User: A tyrosine on a strand, next to a helix rich in charged residues, marks this site on a GGDEF domain-containing protein from Lactococcus formosensis.

The target sequence: MSFFDIDNFKHINDHYGHSLGDYVLKEICVLIKKHLRETGENGQLFRYGGDEFFLLFRNRKGEEVRDIMELIAKQISGCVFQASSNTIKTSISVGVVEITDKVTRDQAIYRVDKHLYIAKENGKNQVYFK

The starting nanobody: QVQLVESGGGSVQAGGSLRLSCAASGKTEYLFAMGWFRQAPGKEREGVAALRVGSRKTYYADSVKGRFTVSLDNAKNTVYLQMNSLKPEDTALYYCAAVNPIIRNFFSVESYDYWGQGTQVTVSA

Structure prediction before any mutation:
């Protein structure tokens, strides 16, 4: 399981307006879904709220999810989002946890939220898994 | 399974400050969110401030933004509400609340499973 948000999304909204912020958010989702389709990964994308999302993978180890999310994060950070006369660059910060029979849903959600916090505190634009 | 104990309530004149505390005990591992609610006489209970325990992300009602600050001392399992520039309309019984499952509405009473007894805050003109 991964949990991620868009880095500096408030700044994007404040500087470019909420319409362009919504455009960037939508384009990030399109990019992620395209990546999953092209690589044959079984990830499911869920919006939690604002600019925060879950991406859930079945039958994947935490290290595998980390590696998948690192590729996705790299593609997003390398992308230029064009809207009207504006060019926008951004990135995502990602927390990852492995879901096993020994981990409850509430434990997994707590840990992934904490891992997202660590990724942001470590400088954003990165994946944290432990 | 989770017990919440509020403290720090009292009486203060308008413009003053108070700091509320909420100590959590019991099965507190992996709480998703903790929040502060208040209820004035004859009013419905309303959300004031909330915090996600993992990410430390904070949420404020518009009526308290810039005046109130919610914070967490994870080592003590204690959430605080720093209330500055208090107004008579802040007079209410203040409740601490907590939840294990993930929630989306941080200011809905129905989102929270655990509640404290409340601590009274009175702000005189």
């Amino acid at each position: 399981m991964s949990f991620f948000d868009i880095d500096n999304f408030k700044h994007i909204n404040d500087h470019y307006g909420h319409s362009l912020g919504d455009y960037v958010l939508k384009e990030i989702c399109v990019l992620i879904k395209k990546h999953l389709r092209e690589t044959g990964e079984n990830g499911q994308l869920f919006r939690y709220g604002g600019d925060e999302f879950f991406l859930l993978f079945r039958n994947r180890k935490g290290e595998e999810v980390r590696d998948i999310m690192e590729l996705i994060a790299k593609q997003i950070s390398g992308c230029v989002f064009q809207a009207s006369s504006n060019t926008i660059k951004t990135s995502i910060s990602v927390g990852v946890v492995e879901i096993t029979d020994k981990v409850t849903r509430d434990q997994a959600i707590y840990r992934v939220d904490k891992h997202l916090y660590i990724a942001k505190e470590n400088g954003k634009n990165q994946v944290y898994f432990k | 399974q989770v017990q919440l104990v509020e403290s720090g309530g009292g009486s203060v004149q308008a413009g003053g400050s108070l700091r509320l505390s909420c100590a959590a005990s019991g099965k507190t591992e992996y709480l998703f969110a903790m929040g502060w609610f208040r209820q004035a006489p004859g009013k419905e209970r309303e959300g004031v401030a909330a915090l996600r325990v993992g990410s430390r992300k904070t949420y404020y009602a518009d009526s308290v933004k810039g005046r109130f600050t919610v914070s967490l001392d994870n080592a003590k399992n204690t959430v605080y509400l720093q209330m500055n520039s208090l107004k008579p309309e802040d007079t209410a019984l203040y409740y601490c609340a907590a939840v294990n499952p993930i929630i989306r509405n941080f200011f809905s009473v129905e989102s929270y499973d655990y509640w404290g007894q409340g601590t009274q805050v009175t702000v005189s003109a």

How do they meet?

Model: The binder's CDR3 lies against that tyrosine, target Tyr48. CDR1 reaches the helix around target Ile109 and Tyr110, while CDR2 pairs with target Glu52 and Asp113. Numbering is sequential along each chain, with no antibody scheme. Every structure and binding effect discussed here is computed rather than measured.

User: Binder Phe32, in CDR1, rests against target Tyr48 and Ile109. Explain what F32L does to binding.

Model: It greatly impairs predicted binding, and no reliable pose emerges. Leucine is still hydrophobic, but probably cannot fill the space the flat ring occupies. Phe32 stays.

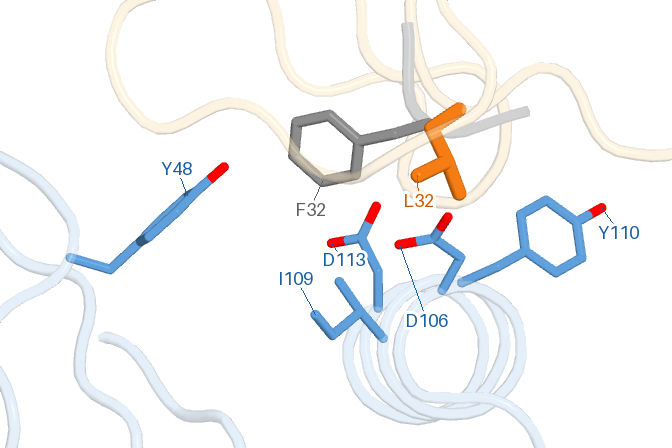
F32L near target Tyr48 and Ile109, with the old side chain gray, the new one orange and target residues blue. These views use one predicted model apiece and draw its polar contacts as dashes; the text follows the consensus of the predictions, so the two can differ.

User: Binder Arg56, in CDR2, lies against target Tyr117. Is binding lower or higher after R56A?

Model: Neither; it is predicted to be essentially the same. Alanine makes no lasting contact, which suggests that arginine contributes little here. The parent, the best design so far, is unchanged.

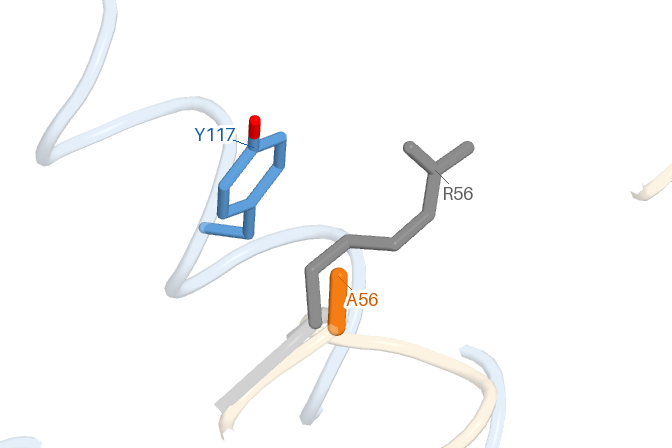
R56A beside target Tyr117.

User: Binder Phe106, in CDR3, only grazes target Tyr48. True or false: F106E would cost the binder some of its binding.

Model: True, the predicted loss is large, and the variant cannot be placed with confidence. So slight a contact hardly explains this. The ring may support the loop's shape, or a negative charge may be unwelcome near target Glu52. The parent keeps Phe106.

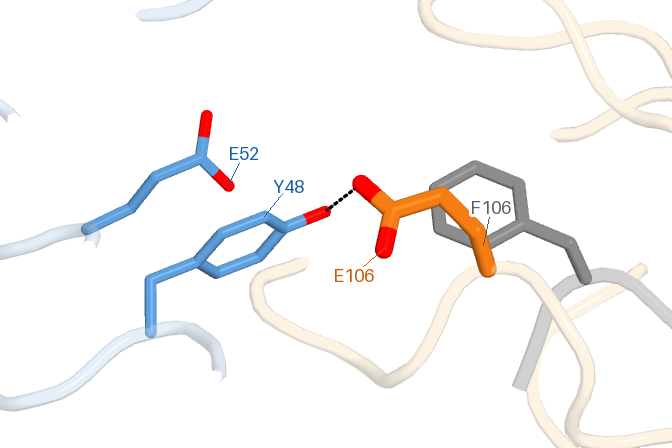
F106E with target Tyr48 and Glu52.

User: Binder Tyr30, in CDR1, leans on target Gln107 and Tyr110. Statement: Y30F would impair recognition of the target. True?

Model: Not true; modelled recognition stays about steady. Phenylalanine keeps the Gln107 contact and loses the one with Tyr110, so the hydroxyl seems dispensable. The mutation is not carried forward.

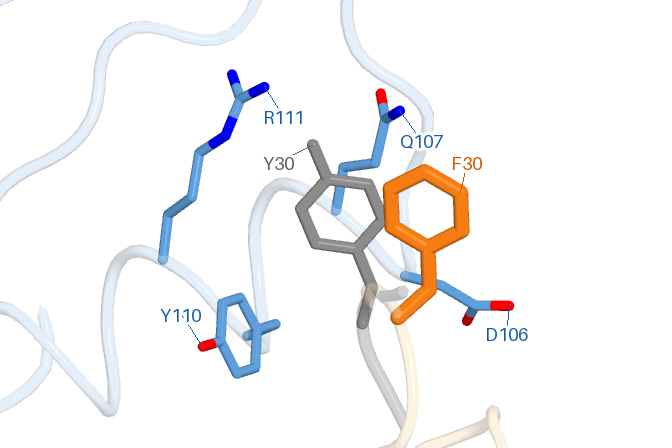
Y30F near target Gln107 and Tyr110.

User: Binder Arg52, in CDR2, touches target Phe3 and forms salt bridges with target Glu52 and Asp113. What does R52N do to binding?

Model: It severely impairs computed binding, leaving no dependable pose. Short, neutral asparagine presumably cannot span the two acids or offset their charge. Arg52 remains.

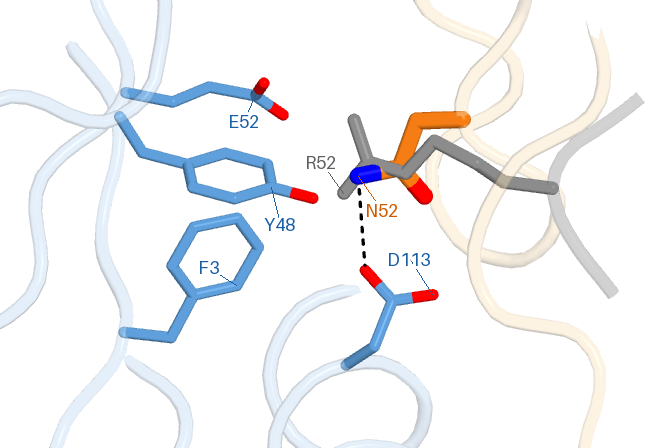
R52N among target Phe3, Tyr48, Glu52 and Asp113.

User: Back to binder Arg56 and its contact with target Tyr117. Is binding lower or higher after R56Y?

Model: Higher, in the prediction. Tyr56 also lies against Tyr117. Since alanine makes little difference, the gain probably comes from adding an aromatic partner for the target's ring rather than from removing the charge. This candidate becomes the parent.

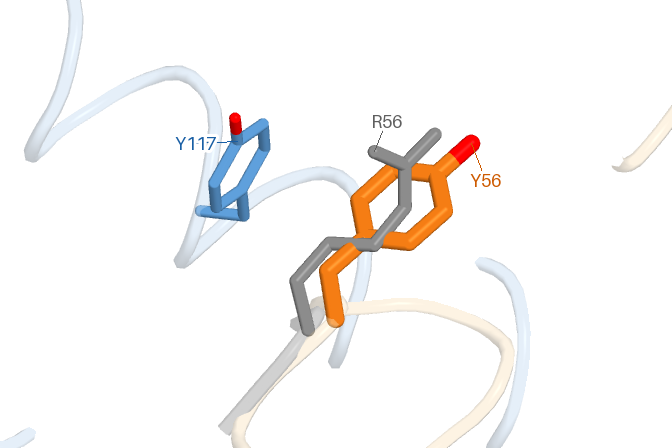
R56Y beside target Tyr117.

User: The binder has its own Asp113, in CDR3, with no stable target contact. True or false: D113S would cost it some binding.

Model: False; it gains predicted binding. Serine makes no stable contact either, so the contacts do not explain the gain, though an effect on loop shape or overall charge is possible. D113S joins R56Y in the parent.

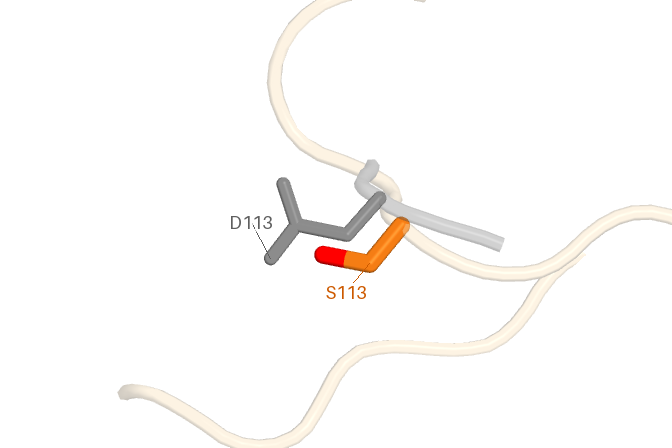
The binder's D113S, with no target residue close enough to be drawn.

User: In this parent, binder Arg52 still bridges target Glu52 and Asp113. R52K would impair recognition: is that true?

Model: True, predicted recognition is badly impaired, and no convincing pose is found. With lysine failing as asparagine does, positive charge alone seems insufficient. Arginine's broad guanidinium group probably has the reach and geometry to hydrogen-bond to both acids, and the parent retains it.

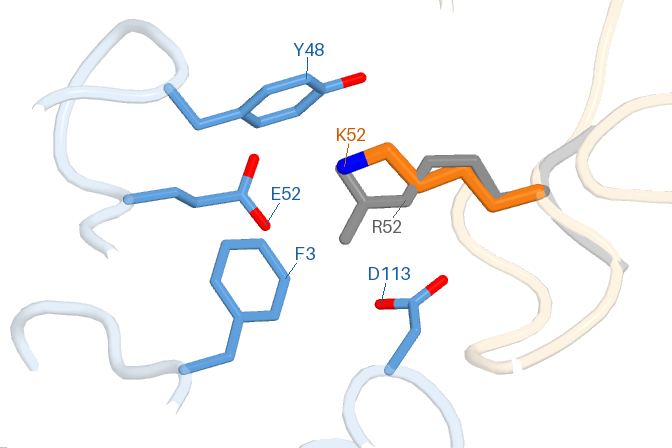
R52K laid onto the earlier design's pose, with target Phe3, Tyr48, Glu52 and Asp113.

User: Binder Pro101, in CDR3, brushes target Asp106. Explain what P101H does to binding.

Model: It leaves predicted binding about unchanged. Histidine makes the same marginal contact, and proline's rigidity appears unnecessary here. The parent stays as it is.

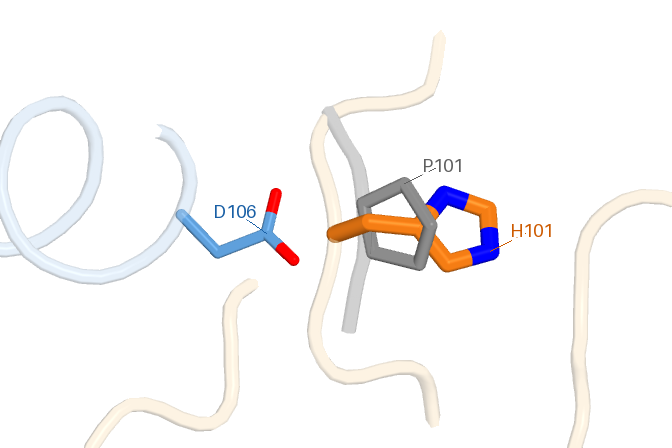
P101H near target Asp106.

User: Binder Gly54, in CDR2, lightly touches target Tyr110, Asp113, Lys114 and Tyr117. Is binding lower or higher after G54V?

Model: Lower, as modelled. Valine presses against target Tyr110, Asp113 and Lys114, while binder Lys57 gains salt bridges to target Asp5 and Asp51 and packing against Glu52. However, binder Ser55 loses its hydrogen bond to target Asp113. The added bulk probably shifts the loop, at a cost the new contacts do not repay. Gly54 stays.

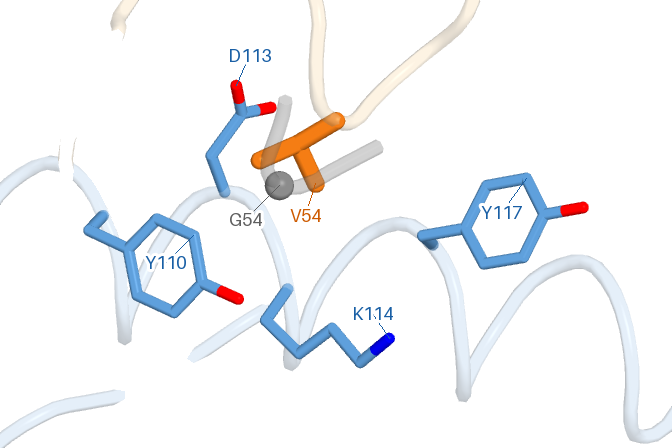
G54V with target Tyr110, Asp113, Lys114 and Tyr117.

User: True or false: G54I, at that same glycine skimming the target helix, would cost some binding.

Model: True, and the computed loss is large. Isoleucine gains the same contacts as valine, including those of binder Lys57, and the Ser55 hydrogen bond is again lost. That the larger side chain fares worse fits the idea of a cramped position. The parent keeps glycine.

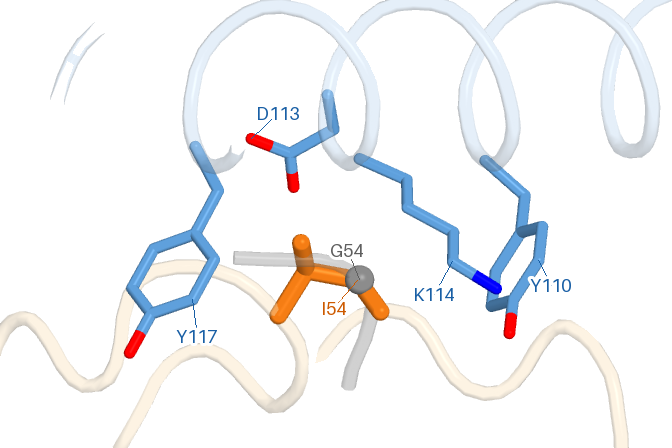
G54I with target Tyr110, Asp113, Lys114 and Tyr117.

User: Binder Asn100, in CDR3, just reaches target Asp106. Statement: N100H would impair recognition. True?

Model: Not true; recognition is predicted to improve. Histidine touches Asp106 just as lightly, so the contacts offer no clear reason, although its ring might help organize CDR3. This candidate becomes the parent, with R56Y and D113S retained.

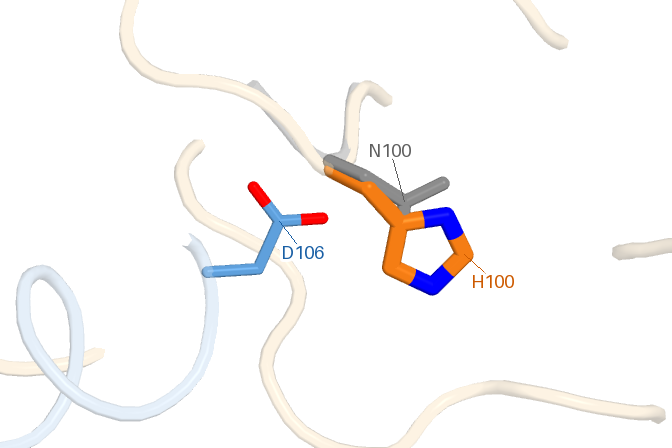
N100H near target Asp106.

User: Binder Ser55, in CDR2, sits against target Asp113 and hydrogen-bonds to it. What does S55T do to binding?

Model: It sharply impairs predicted binding. Threonine still touches that aspartate, but the hydrogen bond is gone. Its extra methyl group may turn the hydroxyl away in a tight space. Ser55 is kept.

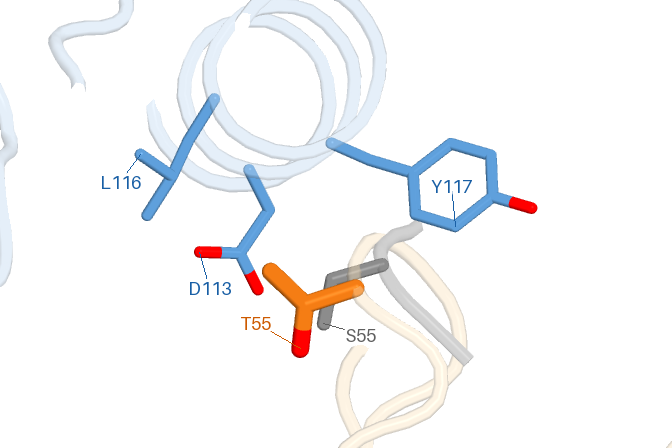
S55T beside target Asp113, Leu116 and Tyr117.

User: Binder Val53, in CDR2, rests on target Tyr110. Is binding lower or higher after V53L?

Model: Neither; computed binding is essentially the same. Leucine only grazes Tyr110, but binder Ser55 gains a backbone hydrogen bond to target Asp113, and binder Tyr56 gains a hydrogen bond to target Lys114. These changes may cancel out. The parent keeps Val53.

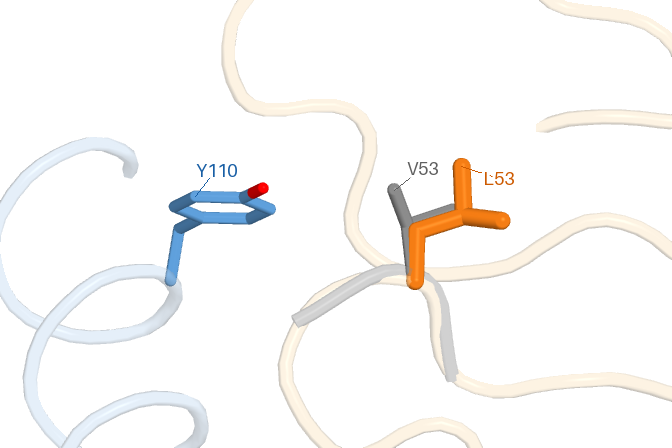
V53L beside target Tyr110.

User: Binder Arg104, in CDR3, hydrogen-bonds to the backbone of target Arg47 and Tyr48 and lies against that tyrosine. True or false: R104I would cost some binding.

Model: True, much of the predicted binding is lost, and the pose becomes uncertain. Isoleucine's side chain cannot donate hydrogen bonds, so the loop likely loses an anchor on the strand. Arg104 stays.

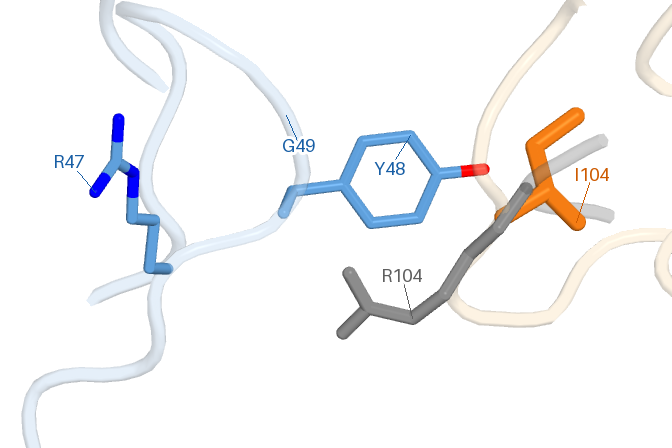
R104I with target Arg47, Tyr48 and Gly49.

User: Which design comes out best overall?

Model: The one carrying R56Y/N100H/D113S. Its predicted binding is far better than the starting nanobody's, and its interface is modelled with confidence.

Its sequence: QVQLVESGGGSVQAGGSLRLSCAASGKTEYLFAMGWFRQAPGKEREGVAALRVGSYKTYYADSVKGRFTVSLDNAKNTVYLQMNSLKPEDTALYYCAAVHPIIRNFFSVESYSYWGQGTQVTVSA

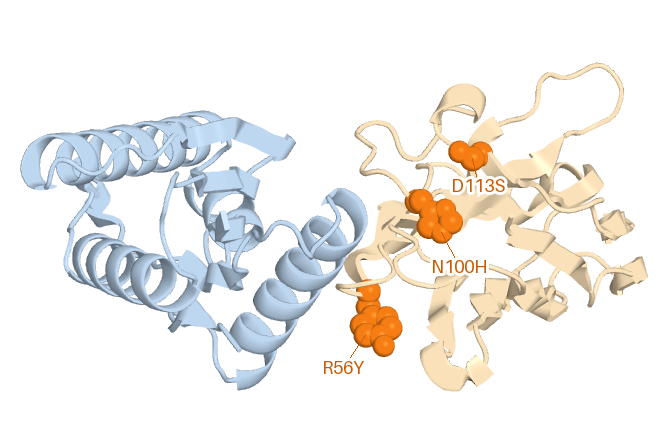
The whole final complex, with the target pale blue, the binder pale orange and the side chains of R56Y/N100H/D113S as orange spheres.

User: What does this target want from a binder?

Model: The predictions favor two binder arginines: Arg52 between target Glu52 and Asp113, and Arg104 on the backbone of target Arg47 and Tyr48. They favor small CDR2 residues against the helix, with Gly54 leaving room and Ser55 hydrogen-bonding to target Asp113. They also favor aromatic rings at binder Phe32 against target Ile109, binder Tyr56 against target Tyr117, and binder Phe106 in CDR3. The binder's His100 and Ser113 help for reasons the contacts do not show.

Binder Ile102 meets a hydrophobic patch of target Tyr48, Phe54 and Ile109, binder Ile103 makes a backbone hydrogen bond to Tyr48, and binder Lys57 pairs with target Glu52, but no candidate tests these three. Binder positions 30, 53 and 101 tolerate the replacements tried.

The predictions argue against adding bulk at binder position 54, even when it brings more contacts, and against putting glutamate at 106 or isoleucine at 104. They also disfavor three swaps that look conservative: leucine for Phe32, lysine for Arg52 and threonine for Ser55.